Designing a minibinder for a bacterial CoA-binding domain-containing protein

Target sequence: MKVEGTPFSEDIEWILANCKRIAVFGASPKTDRPSYRIMQFLLEKAYEVIPIRPGVKEILGQRCYPNIQEVPGAIDLALIFRRSEEVPPLVEEAIEKGARAIWMQEGIASSEAFQRAKKGGLKAVMDRCIYKQLKARDG

Starting binder: NLRKKARKLFIKMLDAFEKAQKGKLSVEEFRREMEKLIEEIKKIGNPRIYKEYQRLFNIMMADLIKYRRRKAEQ

This is the structural model for those sequences.
């Protein structure tokens, strides 16, 4: 599928090619939630998935952290399933952690947070489904 | 080429949003600037690209209005 010339297309390509350790803000242990199903898919594709959610110890066999700062080691991508108005402070946390990219899932958009990430030198995507983008690339 | 042309217009959209955040463009001036950029994108002649940039414009417009209201409350 050709996506050249659309918004975010270059950053999408870079993220899918270069990001392996993915922190998931708004991770859910409930199997019917999009964040759960997408984390499961990412794990099946051999990505390292680190769920971020206060009050939960583990999701899909992965240790869950209450915030990104407590995660040991580097984070490539912050994948965000939180309400759009909640995104700006999460992007600040991801930047402070040294994330290389941020990705706001389908239905989630914050132009303020997007601009902040771009000004910090990060790759950034909003209002797109990472599952659909991986499927379009692979098959 | 298409990729370079679309990238240039995307960067201009980002610059306009930043100016509007800083108060250097009113909401209406931002709208007019974005409409001009969308017309340039339309000239690319790819309906999917045009639709995707219209979607982005709508997001930025809604976000600018929310941003301005929040700042006014401070």
């Amino acid at each position: 599928m050709k996506v050249e010339g659309t918004p975010f297309s270059e950053d999408i390509e870079w993220i899918l090619a270069n990001c392996k350790r993915i922190a998931v803000f708004g991770a859910s242990p409930k199997t019917d939630r999009p964040s759960y199903r997408i984390m499961q898919f990412l794990l099946e594709k051999a990505y390292e998935v680190i769920p971020i959610r206060p009050g939960v110890k583990e999701i899909l066999g992965q240790r869950c952290y209450p915030n990104i700062q407590e995660v040991p080691g580097a984070i490539d991508l912050a994948l965000i399933f939180r309400r759009s108005e909640e995104v700006p402070p999460l992007v600040e946390e991801a930047i402070e952690k040294g994330a290389r990219a941020i990705w706001m899932q389908e239905g989630i958009a914050s132009s303020e947070a997007f601009q902040r990430a771009k000004k910090g030198g990060l790759k950034a995507v909003m209002d797109r489904c990472i599952y659909k983008q991986l499927k379009a690339r692979d098959g | 080429n298409l990729r370079k042309k679309a990238r240039k217009l995307f960067i201009k959209m980002l610059d306009a949003f930043e100016k509007a955040q800083k108060g250097k463009l009113s909401v209406e001036e931002f709208r007019r600037e974005m409409e001009k950029l969308i017309e340039e994108i339309k000239k690319i002649g790819n309906p999917r690209i045009y639709k995707e940039y219209q979607r982005l414009f709508n997001i930025m417009m809604a976000d600018l209005i929310k941003y301005r209201r929040r700042k006014a409350e401070q």

All structures and outcomes here come from computation, and none was measured in an experiment.

Trial 1. What does R48A/R70H do to the starting design, our first baseline? Binder Arg48 grazes target Met1, Val3 and Thr6, while Arg70 forms a salt bridge with target Glu112. Prediction: The pair is inferior by the score. Neither new residue keeps a steady contact. The lost salt bridge may be responsible, though Arg48 could matter too.

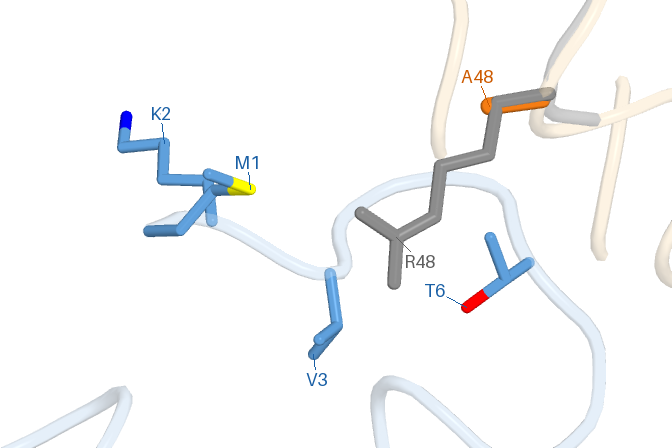
R48A near target Met1, Lys2, Val3 and Thr6, with the old side chain gray, the new one orange and the target's residues blue. Each close-up shows one of several predicted models, with close polar atoms joined by dashes; the description keeps to bonds found in a majority of the models.

Trial 2. Does I41V matter? Ile41, on the binder's second helix, has no lasting contact with the target. Prediction: The score is essentially unchanged, and the baseline stays. Valine makes no steady contact either, which probably explains the indifference.

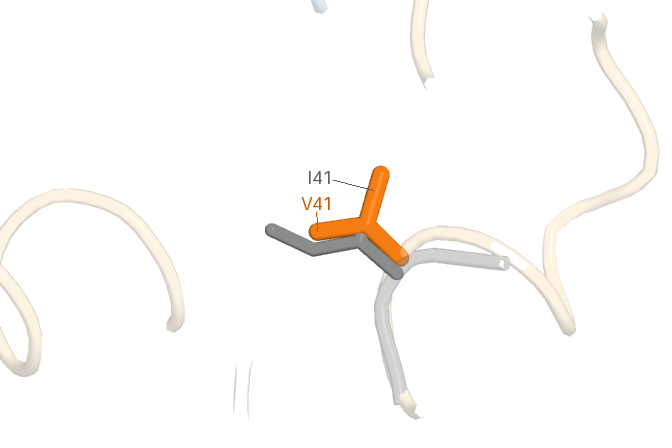
I41V, with no target residue close enough to draw.

Trial 3. How does D63Y/Y67R fare on the third helix? Binder Asp63 hydrogen-bonds to both the backbone and side chain of target Ser111, and Tyr67 rests against target Glu112. Prediction: It is computed to be strongly unfavorable. No reliable binding pose emerges. Losing the aspartate's hydrogen bonds is a plausible cause, but the two mutations cannot be separated.

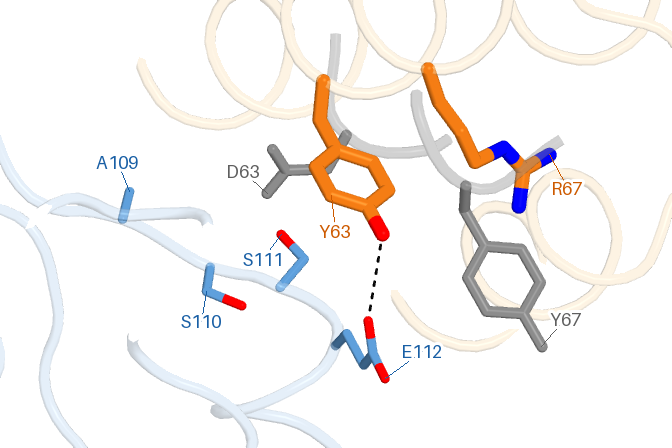
D63Y/Y67R beside target Ala109, Ser110, Ser111 and Glu112.

Trial 4. What about F10Q/I49V/Y53F/I59F? Binder Phe10 touches target Phe8 and Phe114, Ile49 meets Gly5, Tyr53 covers Thr6 and Pro7, and Ile59 lies against Ala109, Met126 and Asp127. Prediction: The score is about level, so none is kept. Binder Gln10 trades aromatic packing for a hydrogen bond to the target's Pro7 backbone. The other three keep their partners, and Phe59 adds a backbone hydrogen bond with target Ser111. Gains and losses may cancel.

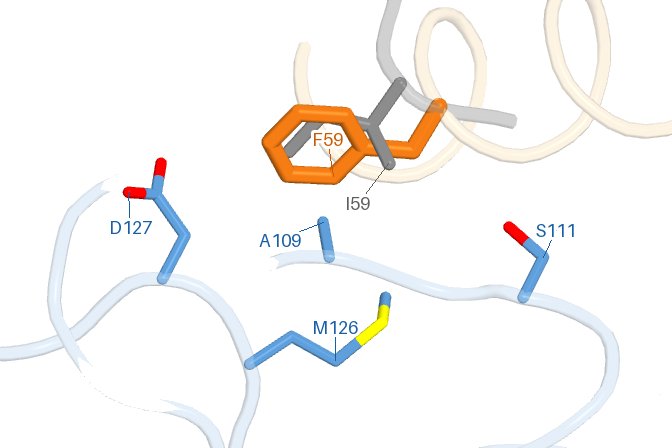
I59F among target Ala109, Ser111, Met126 and Asp127.

Trial 5. What follows from A6L/Q21M on the first helix? Binder Ala6 sits against target Gly5, and Gln21 only brushes target Glu112 and Gln115. Prediction: The pair is superior by the score and becomes the baseline. Leu6 still meets target Gly5, while Met21 now packs against target Glu112 and Gln115. Added nonpolar surface at either position could account for the gain.

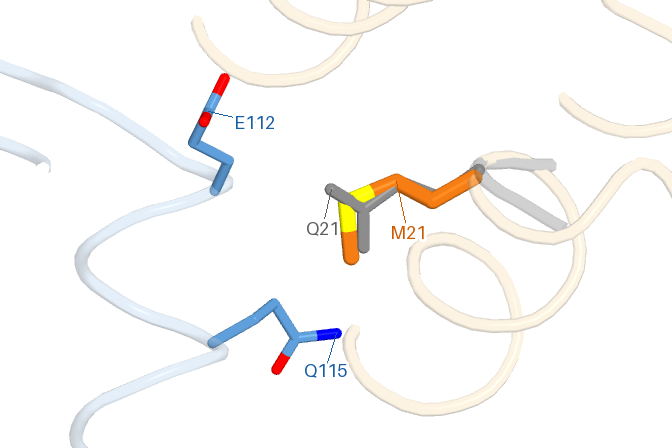
Q21M next to target Glu112 and Gln115.

Trial 6. How does I49L/E52D/L56M/M60Q compare? Binder Ile49 touches target Gly5, Glu52 lies along Thr6 and Pro7 and pairs with Arg128, Leu56 contacts Pro7, and Met60 skims Ser111. Prediction: It is computed to be roughly neutral and is set aside. Asp52 keeps the salt bridge and adds hydrogen bonds to target Phe8 and Ser9, while Met56 also reaches target Phe8, Phe114 and Met126. Losses elsewhere, including binder Arg7's salt bridge to target Glu10, may offset these additions.

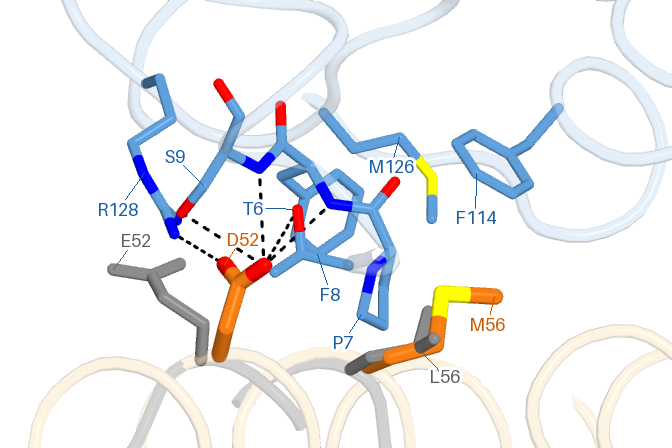
E52D/L56M, with the old binder laid onto the new pose, near target Pro7, Phe8, Ser9, Phe114, Met126 and Arg128.

Trial 7. What happens with L14F/R48Y/E52K/D63H? Binder Leu14 packs against target Phe114 and makes a backbone hydrogen bond with Gln115. Binder Arg48 grazes target Val3, Glu52 pairs with Arg128, and Asp63 holds Ser111. Prediction: This set is far inferior by the score. The binder finds no dependable pose. Lysine could repel target Arg128, and histidine may not reproduce the aspartate's bonds, but no single mutation can be blamed.

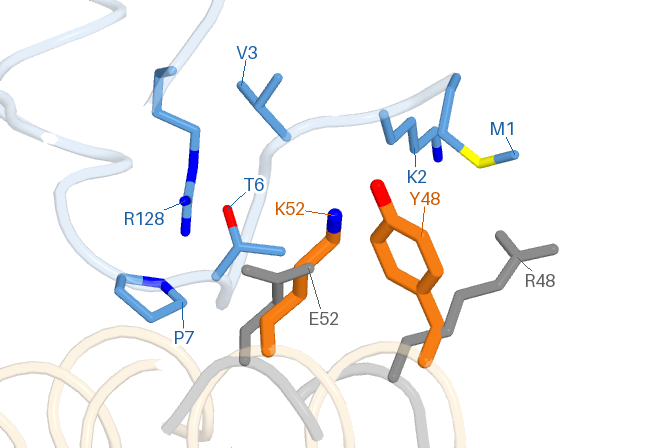
E52K/R48Y near target Val3, Thr6, Pro7 and Arg128.

Trial 8. What is the effect of L14E/D63A? These again replace the binder's leucine against target Phe114 and its aspartate at target Ser111. Prediction: The effect is computed to be very unfavorable. The pose is too uncertain to read contacts from. A charge beside an aromatic ring and the removal of a hydrogen-bonding side chain could each be costly.

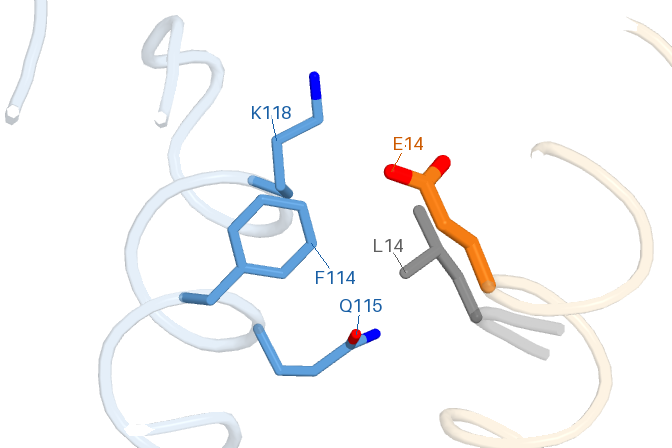
L14E beside target Phe114, Gln115 and Lys118.

Trial 9. And Y67D alone? The binder's tyrosine leans on target Glu112. Prediction: The mutant is inferior by a wide margin in the score. Asp67 makes no steady contact, and binder Arg70 loses its salt bridge to target Glu112. Replacing a broad ring with a short acid probably sacrifices packing and adds repulsion.

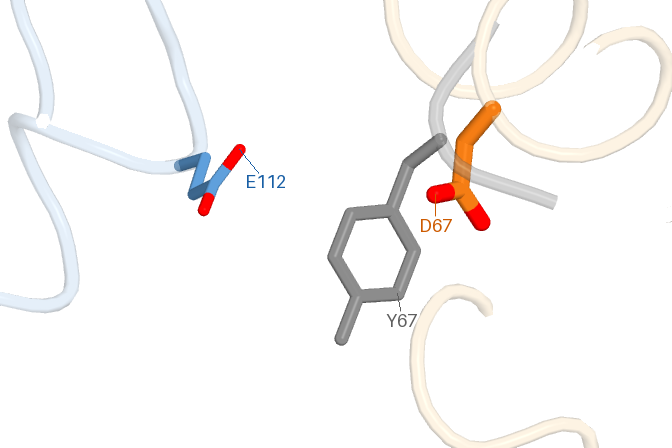
Y67D near target Glu112.

Trial 10. Where does L6N/F17S/R48V/D63Y lead? Binder Leu6 touches target Gly5, Phe17 and Asp63 both meet target Ser111, and Arg48 brushes target Val3. Prediction: The combination is computed to be highly unfavorable. New contacts do form: Asn6 hydrogen-bonds to target Gly5, Val48 packs on Val3, and Tyr63 bonds to Ser110 and Glu112. However, Ser17 hardly reaches the target and the hydrogen bonds from position 63 to target Ser111 vanish, losses that may outweigh the gains.

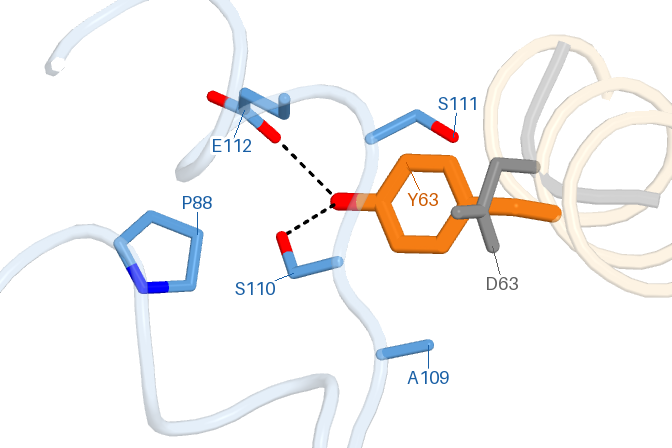
D63Y with target Pro88, Ala109, Ser110, Ser111 and Glu112.

Trial 11. What does L56R do? The binder's leucine rests on target Pro7. Prediction: Arginine is much inferior by the score. It finds no stable partner, the pose shifts, and binder Arg3 loses its salt bridge to target Glu4. Since methionine was tolerated in trial 6, this largely nonpolar patch near target Arg128 probably disfavors a positive charge.

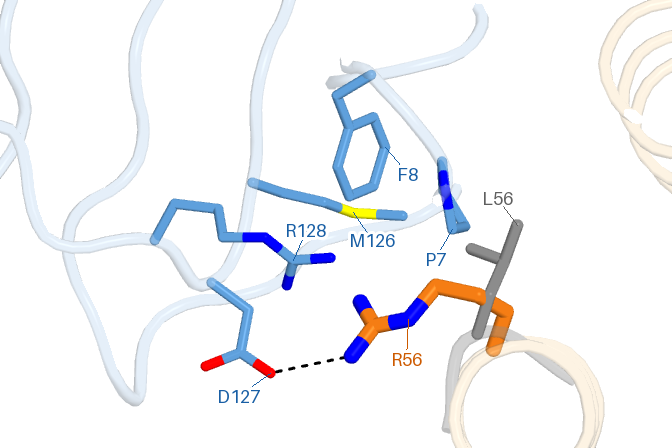
L56R near target Pro7, Phe8, Met126, Asp127 and Arg128.

Trial 12. How does F10L fare? The binder's ring packs against target Phe8 and Phe114. Prediction: The mutation is computed to be favorable and joins the baseline. Leu10 only lightly touches target Pro7 and Phe114. Binder Leu14 gains packing on target Lys118 but loses its hydrogen bond with Gln115, and binder Glu18 now packs on Gln115. The smaller side chain may let the helix settle differently, though the contacts offer no clear explanation.

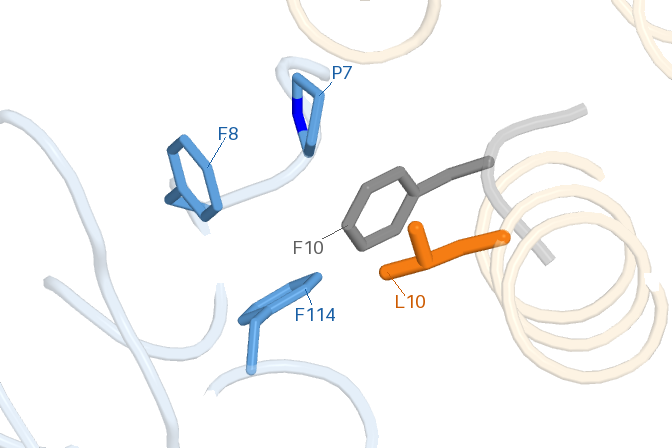
F10L beside target Pro7, Phe8 and Phe114.

Trial 13. What about reversing a charge with E18K? Binder Glu18 lies against target Gln115 and Lys119, forming a salt bridge with the lysine. Prediction: The reversal is inferior by the score. Lys18 retains only the contact with target Gln115, so an attraction has probably given way to repulsion.

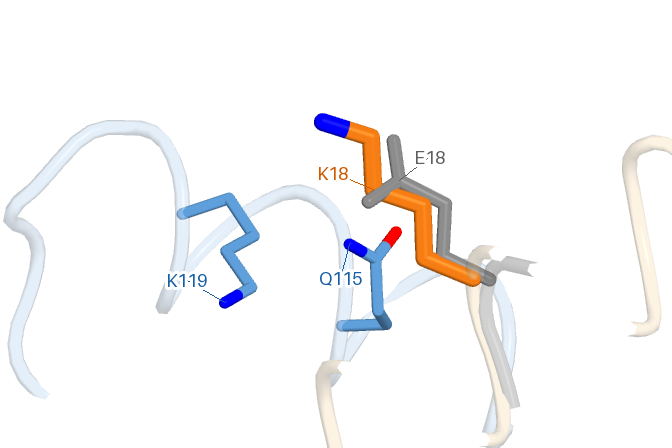
E18K near target Gln115 and Lys119.

Trial 14. What comes of F17M/R48K? Binder Phe17 covers target Ser111 and Gln115, and Arg48 packs on target Val3. Prediction: The pair is computed to be markedly unfavorable. Met17 merely skims the ring's former partners, and Lys48 just grazes target Lys2. Binder Glu18, Met21 and Tyr67 also lose packing. The ring may support this whole patch, although position 48 could contribute.

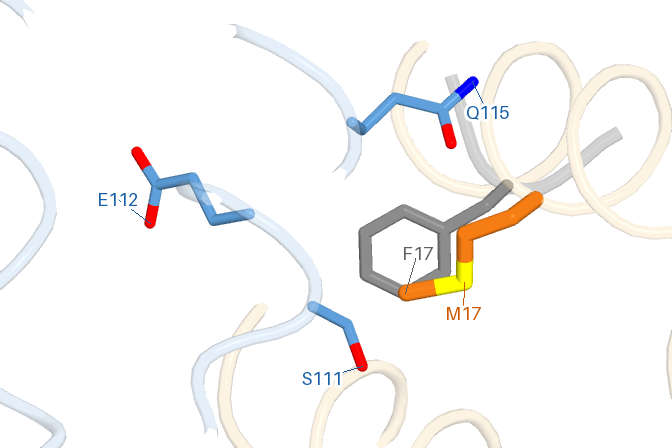
F17M near target Ser111, Glu112 and Gln115.

Trial 15. Does I44V make a difference? Ile44, on the binder's second helix, has no steady partner on the target. Prediction: The score is much the same, and the baseline stands. Valine also stays off the interface, so removing a methyl group here seems to matter little.

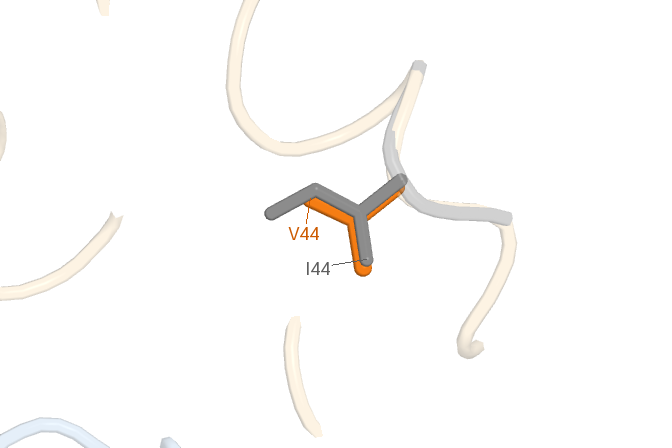
I44V, with no target residue near enough to show.

Trial 16. How does K4E/R55E/I59F/A62R compare? Binder Lys4 and Ala62 make no steady contacts. Binder Arg55 pairs with target Asp127 but sits near the like-charged Arg128, and Ile59 touches target Ala109. Prediction: The set is superior by the score and is carried forward. Glu55 now pairs with target Arg128 and packs on Phe8, though it lies close to Asp127. Phe59 spans target Ala109, Met126 and Asp127 and makes a backbone hydrogen bond with Ser111. Arg62 bonds to the target's Ala109 backbone, while binder Glu4 stays clear. The gain may be shared, and I59F was also part of a neutral set in trial 4.

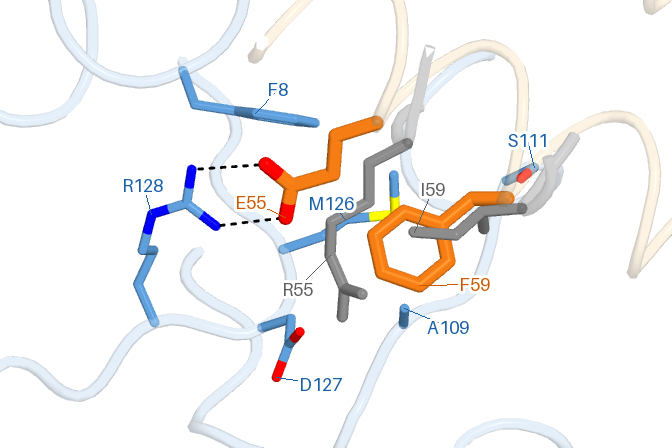
I59F/R55E among target Phe8, Ala109, Ser111, Met126, Asp127 and Arg128.

Trial 17. What does R48F/Y53L/E55Q/D63T do? Binder Arg48 packs on target Val3 and Thr6, Tyr53 on Pro7, Glu55 pairs with Arg128, and Asp63 bonds to Ser111. Prediction: The result is computed to be sharply unfavorable. No trustworthy pose remains. Removing both acids may cost important polar contacts, but the other two mutations could be involved.

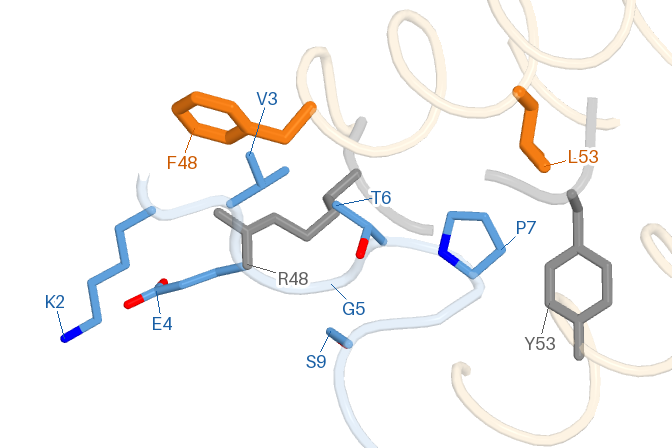
R48F/Y53L along the target stretch that includes Val3, Thr6 and Pro7.

The best design is the one from trial 16, carrying K4E/A6L/F10L/Q21M/R55E/I59F/A62R. It is far superior to the start by the score, and its interface is predicted with confidence.

Final binder: NLREKLRKLLIKMLDAFEKAMKGKLSVEEFRREMEKLIEEIKKIGNPRIYKEYQELFNFMMRDLIKYRRRKAEQ

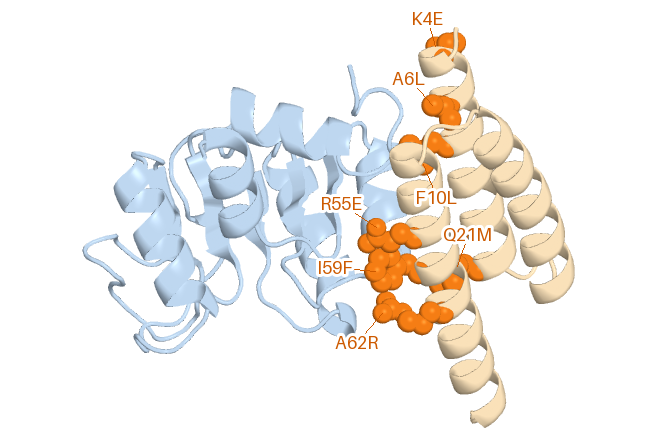
The final complex, with the target pale blue, the binder pale orange and side chains that differ from the start as orange spheres.

The predictions favor a binder whose first and third helices cover the target's N-terminal loop and the region from Ala109 to Arg128. Nonpolar packing comes from binder Leu6 at target Gly5, Leu14 at Phe114, Phe17 at Ser111 and Gln115, Leu56 at Phe8 and Phe114, and Phe59 at Ala109 and Met126. At binder position 10, leucine is preferred to phenylalanine.

Among polar contacts, the predictions favor binder Asp63 at target Ser111, an acid at position 52 bonding to the target's Phe8 backbone and Ser9, Glu55 facing target Arg128, and Arg62 reaching the target's Ala109 backbone. Every trial that replaced binder Asp63, Phe17 or Arg48 lost ground, though always alongside other mutations. The clearest things to avoid, each tested alone, are arginine at binder position 56, aspartate at 67 and lysine at 18.